# Antibody Fv designs against a NifU family Fe-S cluster assembly protein

The target is the SUF system NifU family Fe-S cluster assembly protein from a Chloroflexota bacterium.

Target sequence: MDNLYRDFILEHYRTPHNKGHLDPHDLEFADSNPTCGDEMSMTIQLDESREHIADVAFDGRGCAISQASASILTDDLRGKSLDAIKAMDPKELLDELGVPIGPARLKCALLSYKVLQGAVRGSEVAWPKEAEAVAGA

Starting Fv, with heavy (HC) and light (LC) chains each numbered sequentially: VH: QVQLQESGPGLVKPSETLSLTCTVSGYSISNGFTWNWIRQPFGKGLEWMGYISYDGSTGFNPSLKNRVTISRDTSKNQFSLKLSSVTAADTAVYYCARLSDYPESHYWGQGTTVTVSS VL: DIQMTQSPSSLSASVGDRVTITCRASQDISYDLNWYQQKPGKAPKLLIYYADLLNSGVPSRFSGSGSGTDYTFTISSLQPEDIATYFCQQDYDYPFTFGGGTKLEIK

Predicted structure:
């Protein structure tokens, strides 16, 4: 069971879905996890109503978990409303990864979520509570 | 290219404070990452001692409790280790390192030997 | 703290042999395991990260595997330049911890 989810993560890391930059785009945001040196941006095209995501891309650098997380997350966005994105539970993204994420890697796993929220909301957002806390750090 | 280099006294008397400095070139320590101290007693395994982060926050190995302090001087691009009340058990090679969740961002100093002896 | 138990503590093998080193964590570390090579008088060099991903420039004869608590490092065909001590290290949770090391010698 764990090996199947690990292979899923590695597939998304080695061959990321939706990696790139959309030009033109309606929404854009960039953010980072400087502790680990992860950097990420997203560009979003909206539909004609400007209420739903028509297309999305992410770019950046980081560890296997941060890149795979972005690939997995962005696969699920087309057709979703901006309100649905704002209401998205970050725990659902952690569950989609399919393996336990250690305390030291929670920000790696959730950077994509943080960037997406920033893009949709138009400003930097706080780390979700699920991304804290590294014991003794 | 990022380089880390340890400096400090090679001999420290028991009960005194061990003090080491890591000089970083090729990257500003205030721009990202954790900046770590790791030690290795001769013929033994490695022990992570603690870090100072890009934002000045610190974390320490509980096994070292209140004996360890890590600080930085961003104007010199340096971070430093102090280990108080040393004994012979603290004799080791001390490394500074930039650790990261991906390998091209890992850098280690070459290490410096500190002997605790009267 | 997560304890890392590495075995064997020393190993002697011939050029061309397959070499296997194991690490067991005291709890599930979910692939957050690195393997280092350390030559005498040098700092550790990262070979493998995230259990089985090779660091850039590392020869393909080096590999890692495992899951949960049990991880394995393999050299498929031992070369003379592989004389070193090898360490595993978990980066699942602080404090980061290392295995005791395996000193590899060539007959």
């Amino acid at each position: 069971m764990d090996n199947l989810y690990r292979d899923f993560i590695l597939e998304h890391y080695r061959t990321p879905h939706n990696k790139g930059h959309l030009d033109p785009h309606d929404l854009e945001f960039a953010d980072s996890n400087p502790t680990c040196g992860d950097e990420m941006s997203m560009t979003i095209q909206l539909d004609e109503s400007r209420e739903h995501i028509a297309d999305v891309a992410f770019d950046g650098r980081g560890c296997a978990i941060s890149q795979a997380s972005a690939s997995i997350l962005t696969d699920d966005l087309r057709g979703k409303s901006l309100d649905a994105i704002k209401a998205m539970d970050p725990k659902e993204l952690l569950d989609e990864l399919g393996v336990p994420i250690g305390p030291a890697r929670l920000k790696c796993a959730l950077l994509s979520y943080k960037v997406l929220q920033g893009a949709v909301r138009g400003s930097e957002v706080a780390w979700p509570k699920e991304a804290e806390a590294v014991a003794g750090a | 290219q990022v380089q880390l280099q340890e400096s400090g006294p090679g001999l420290v008397k028991p009960s005194e404070t061990l003090s080491l400095t890591c000089t970083v070139s090729g990257y500003s320590i205030s721009n990202g990452f954790t900046w770590n101290w790791i030690r290795q007693p001769f013929g033994k395994g490695l022990e992570w001692m603690g870090y100072i982060s890009y934002d000045g926050s610190t974390g320490f190995n509980p096994s070292l409790k209140n004996r360890v302090t890590i600080s930085r001087d961003t104007s010199k691009n340096q971070f430093s280790l102090k280990l108080s009340s040393v004994t012979a058990a603290d004799t080791a090679v001390y490394y500074c390192a930039r650790l990261s969740d991906y390998p091209e961002s890992h850098y280690w100093g070459q290490g410096t030997t500190v002997t605790v002896s009267s | 703290d997560i304890q890392m138990t590495q075995s064997p503590s020393s190993l002697s093998a011939s050029v061309g042999d397959r070499v296997t080193i194991t690490c067991r964590a005291s709890q599930d570390i979910s692939y957050d395991l690195n393997w280092y090579q350390q030559k005498p008088g040098k700092a550790p060099k990262l070979l493998i990260y995230y259990a089985d991903l090779l660091n850039s420039g590392v020869p393909s004869r080096f590999s890692g595997s495992g899951s949960g608590t049990d991880y394995t490092f393999t050299i498929s065909s031992l070369q003379p330049e592989d004389i070193a001590t090898y360490f595993c290290q978990q980066d699942y949770d602080y404090p980061f911890t290392f295995g005791g090391g395996t000193k590899l010698e060539i007959k």

All structures and binding effects described here are computed predictions, not measurements.

Design 1. HC T34N, HC Y102D and LC D93S together leave the ranking about unchanged, so the start remains the running best. HC Tyr102 hydrogen-bonds to the backbone of target Gly37 and lies against Gly62 and Cys63. The aspartate trades this for a salt bridge to target Arg61, while HC Asp101 loses both its contact with target Cys36 and an unfavorable approach to Asp38. The other two positions keep their contacts, and gains and losses may simply cancel.

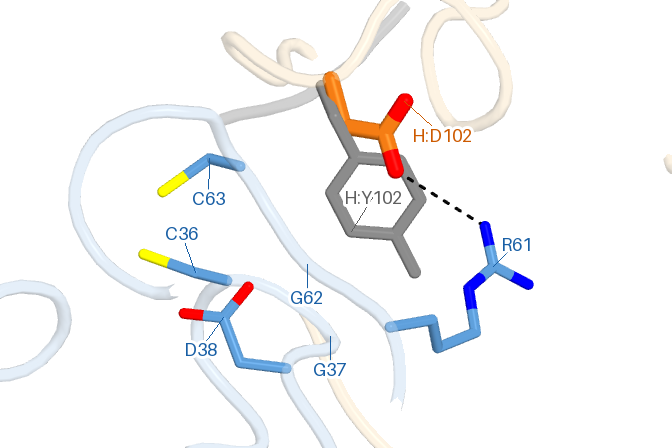
HC Y102D, with the old side chain in gray, the new one in orange, and target residues including Gly37, Arg61 and Cys63 in blue. Dashes in these pictures mark polar contacts in a single prediction; the text goes by what most predictions agree on, which may be fewer bonds.

Design 2. LC S30V is predicted to weaken binding and is dropped. The serine hydrogen-bonds to the backbone of target Pro100. Valine touches both Val99 and Pro100 but has no hydroxyl, which suggests that the hydrogen bond is worth more than extra nonpolar contact on this target loop.

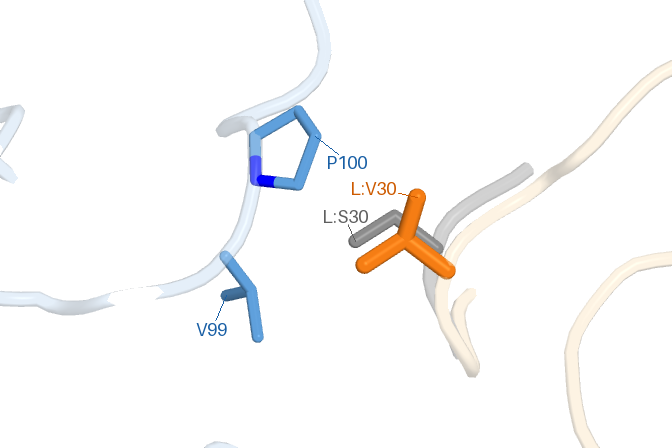
LC S30V beside target Val99 and Pro100.

Design 3. Pairing LC Y50R with LC Y94L makes little predicted difference, and neither is kept. LC Tyr50 spreads across target Arg6, Leu10, Ala64 and Ile65, whereas arginine retains only Ile65. The new leucine reaches target Ala135, and LC Asp91 gains a backbone hydrogen bond to target Arg105. These additions may offset the losses, which extend to HC contacts with target Cys36 and Gly37.

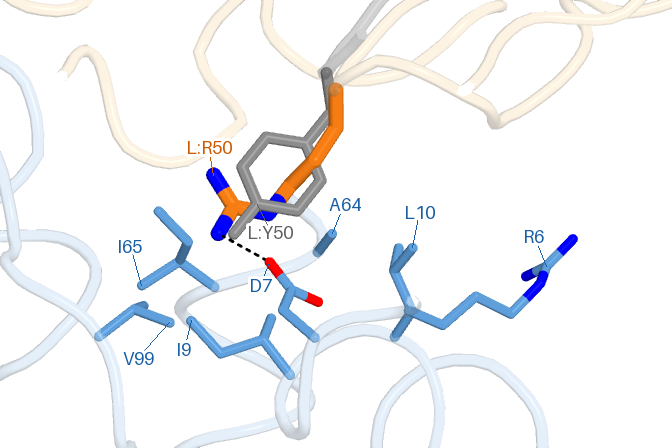
LC Y50R with target Arg6, Leu10, Ala64 and Ile65.

Design 4. With HC G32Y, T34V and Y102R, the design ranks higher and becomes the running best. HC Gly32 only grazes target Pro34, but tyrosine covers Ser32, Pro34, Gly37 and Glu39 and hydrogen-bonds to the last. HC Arg102 forms a salt bridge with target Asp38 and hydrogen-bonds to the backbones of Cys36 and Gly37, though it sits near the like-charged Arg61. HC residue 34 remains peripheral. The tyrosine and arginine are both plausible contributors, but neither is tested alone.

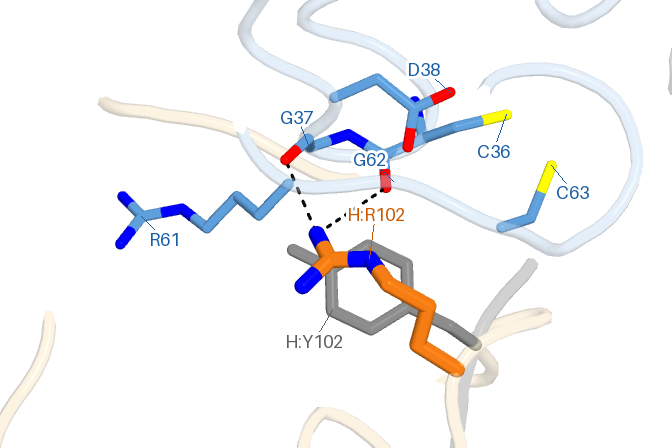
HC Y102R with target Cys36, Gly37, Asp38 and Arg61.

Design 5. LC D32E and LC Y92E are predicted to destabilize the complex and are discarded. LC Glu32 makes a salt bridge with target Arg105, which the shorter aspartate only brushes in this model. LC Glu92 keeps the backbone hydrogen bond to target Ala104 but loses the tyrosine's packing against Pro103. Losing an aromatic ring against proline may cost more than the salt bridge returns.

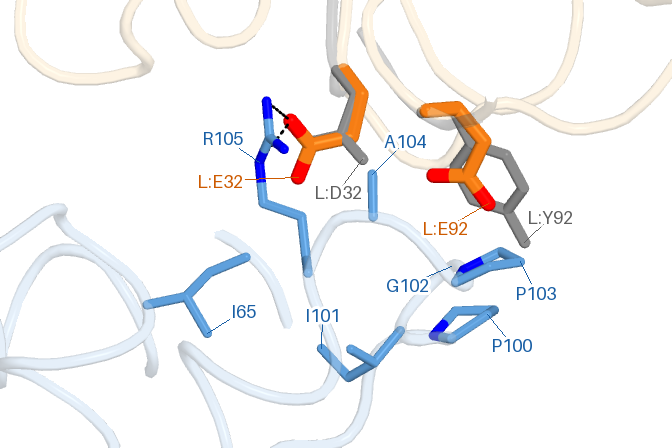
LC Y92E and D32E along target Gly102, Pro103, Ala104 and Arg105.

Design 6. The Fv carrying HC F33V and D101G is less likely to bind, by the model, so the running best stands. HC Phe33 rests on target Cys36 and Gly37 and shares a backbone hydrogen bond with Pro34, while valine scarcely reaches that loop. HC Gly101 gains a backbone hydrogen bond with target Cys36 but gives up the aspartate's salt bridge to Arg105. HC Tyr32 also loses its bond to target Glu39, so shrinking both side chains appears to loosen the surrounding patch.

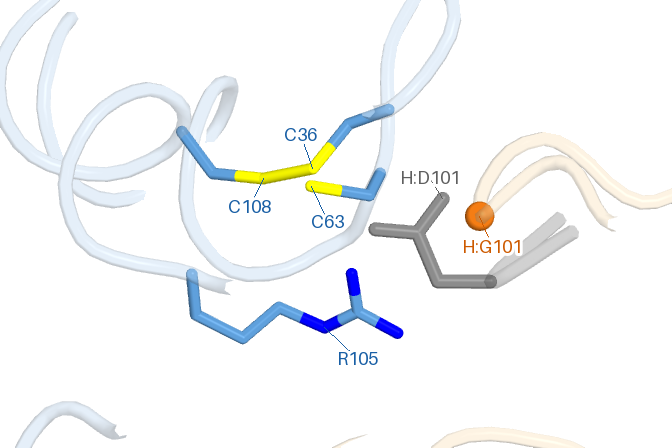
HC D101G with target Cys36, Cys63, Arg105 and Cys108.

Design 7. HC G59E with LC A51T is predicted to strengthen binding, and both swaps are carried forward. HC residue 59 has no persistent target contact before or after, and LC residue 51 only skims target Arg6 either way. The contacts do not explain this gain.

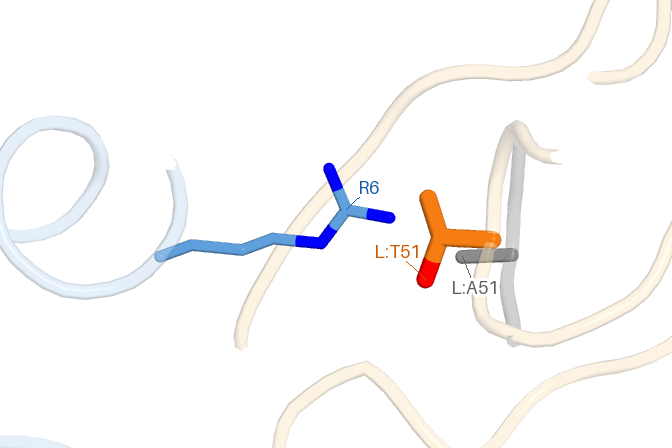
LC A51T beside target Arg6.

Design 8. HC R102S and LC Y31R rank far lower and are rejected. Serine replaces the HC arginine's bonds to target Cys36, Gly37 and Asp38 with a hydrogen bond to the Cys63 backbone. LC Arg31 loses the tyrosine's contacts with target Asn3 and Val99 and brings positive charge beside Arg6. The Fv also shifts on the target. Lost anchoring and new repulsion could both contribute.

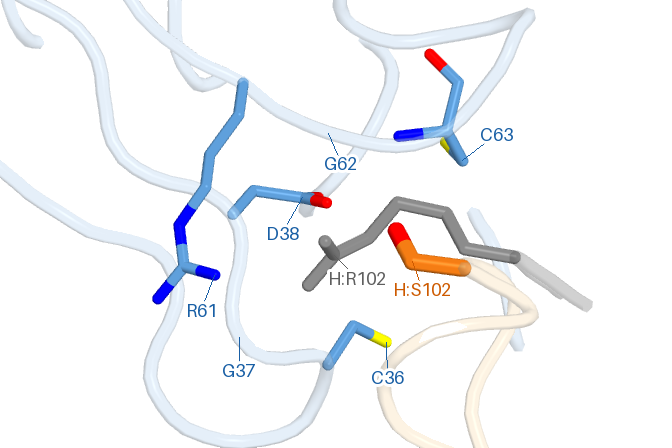
HC R102S with target Cys36, Gly37, Asp38 and Cys63.

Design 9. LC L53V weakens predicted binding, so leucine stays. It sits against Leu10 on a target helix, whereas valine makes only glancing contact with target Arg6 and Leu10. Both side chains are nonpolar, so the likely problem is valine's shorter reach.

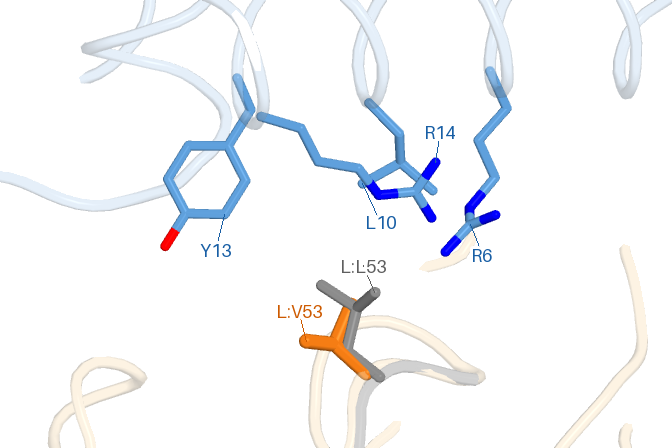
LC L53V facing target Arg6, Leu10, Tyr13 and Arg14.

Design 10. HC D101F is predicted to stabilize the complex and joins the running best. The aspartate touches target Cys63 and pairs with Arg105. Phenylalanine sacrifices that salt bridge but nestles among target Cys36, Cys63, Ala104, Arg105 and Cys108. As the only swap, it earns the credit, even though HC Arg102 loses its hydrogen bond to target Cys36. The cysteine-lined patch apparently suits a large nonpolar ring better than a carboxylate, which is costly to remove from water.

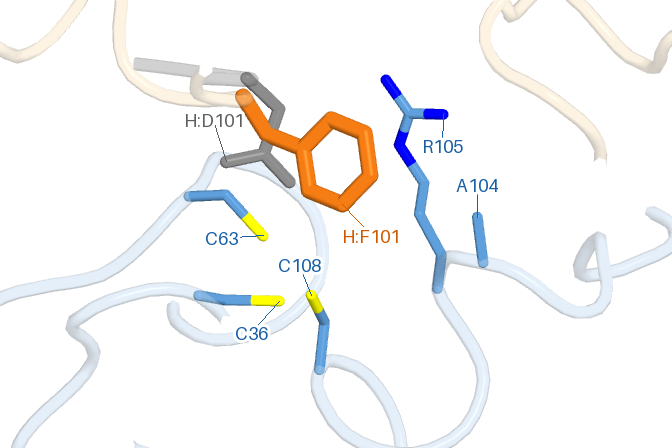
HC D101F among target Cys36, Cys63, Ala104, Arg105 and Cys108.

Design 11. Combining LC D32Y and Y50G lowers the ranking, and both are set aside. LC Tyr32 hydrogen-bonds to the backbone of target Pro100, but LC Ser30 loses its own bond there, and the salt bridge that LC Asp32 now makes with target Arg105 disappears. LC Gly50 keeps the backbone hydrogen bond to target Arg6 but has no ring to lay against Arg6 and Leu10. Either swap could account for the drop.

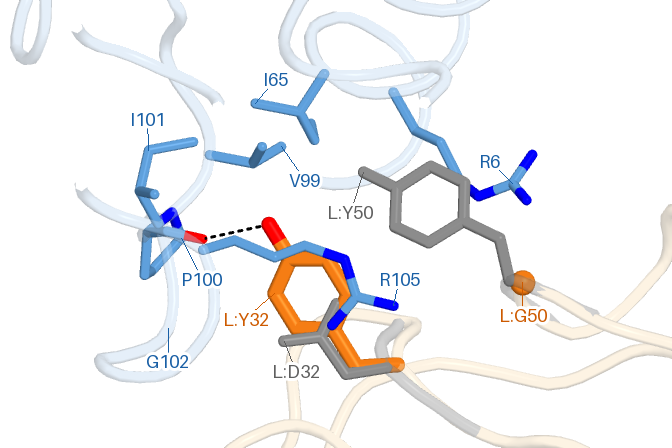
LC D32Y and Y50G with target Arg6, Pro100 and Arg105.

Design 12. HC V34T and LC D93N leave predicted binding essentially level and are not adopted. HC residue 34 still just brushes target Thr35, and LC Asn93 meets target Pro103 as the aspartate does. Restoring threonine at no evident cost hints that valine matters little in design 4, and the charge at LC 93 looks dispensable.

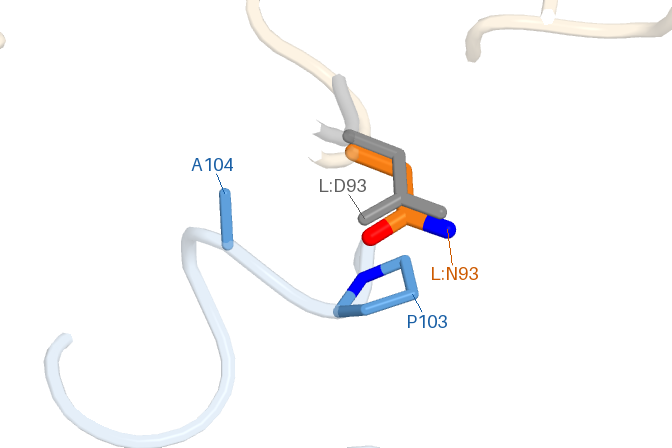
LC D93N beside target Pro103 and Ala104.

Design 13. LC Y31E with D32I makes the Fv far less likely to bind, by the model, and the running best is unchanged. LC Glu31 still touches target Arg6 but forms no salt bridge, and it lacks the tyrosine's hydrogen bond to the backbone of target Asp2. LC Ile32 lies against target Arg105 but cannot pair with its charge, and LC Ser30 loses packing against target Pro100. The missing polar interactions probably contribute, though their shares cannot be separated.

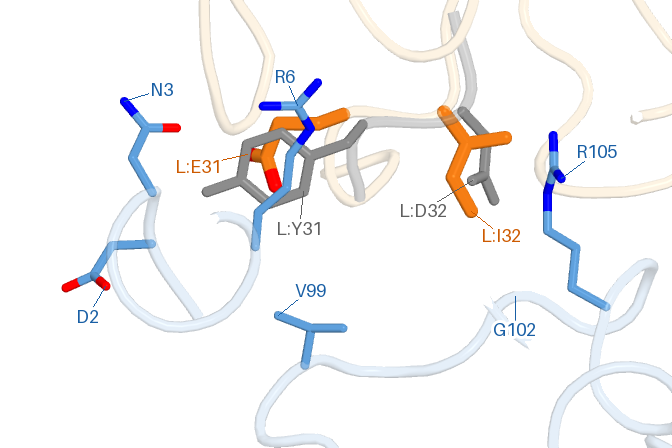
LC Y31E and D32I with target Asp2, Arg6 and Arg105.

Design 14. LC Y31F ranks about the same as the running best, which keeps its tyrosine. Phenylalanine cannot hydrogen-bond to the backbone of target Asp2, yet its ring lies against Asp2 and Arg6. The hydroxyl therefore seems to add little, and losing that bond alone is unlikely to explain design 13.

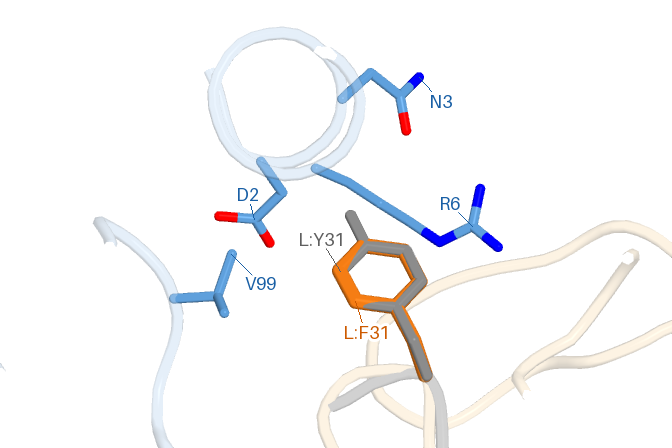
LC Y31F with target Asp2, Asn3, Arg6 and Val99.

The overall best is design 10, which carries HC G32Y, T34V, G59E, D101F and Y102R together with LC A51T. It ranks far higher than the start, and its interface is predicted with confidence.

Final sequence: VH: QVQLQESGPGLVKPSETLSLTCTVSGYSISNYFVWNWIRQPFGKGLEWMGYISYDGSTEFNPSLKNRVTISRDTSKNQFSLKLSSVTAADTAVYYCARLSFRPESHYWGQGTTVTVSS VL: DIQMTQSPSSLSASVGDRVTITCRASQDISYDLNWYQQKPGKAPKLLIYYTDLLNSGVPSRFSGSGSGTDYTFTISSLQPEDIATYFCQQDYDYPFTFGGGTKLEIK

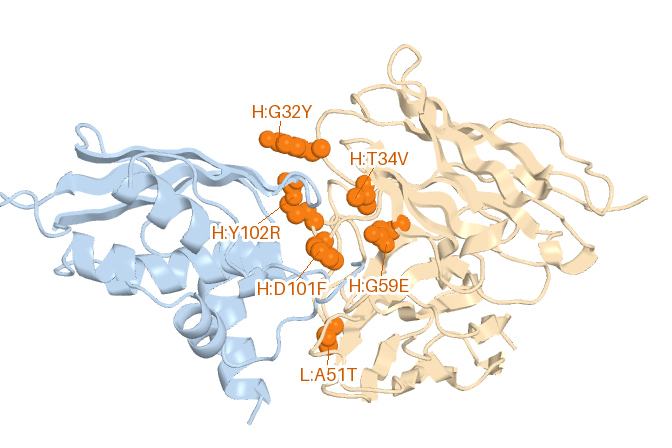
The whole final complex, with the target in pale blue, the Fv in pale orange, and side chains that differ from the start as orange spheres.

The predictions favor large HC side chains around the target's cysteines. The clearest case is phenylalanine at HC 101, against target Cys36, Cys63 and Cys108. Aromatics at HC 32 and 33 covering target Pro34 to Gly37, and arginine at HC 102 pairing with target Asp38, are also favored, though only through combined swaps.

On the LC, the models favor a hydrogen-bonding serine at 30 and leucine's reach at 53. They also suggest keeping aromatics at LC 31 and 92, against target Arg6 and Pro103 respectively. Acidic side chains meet the target's arginines, with LC Asp32 and Asp91 at Arg105 and LC Asp52 at Arg6. HC 34 and LC 93 appear tolerant. By these predictions, the changes to avoid are shrinking the main packing side chains and, less certainly, putting a charge at LC 31 or 92 or removing the one at LC 32.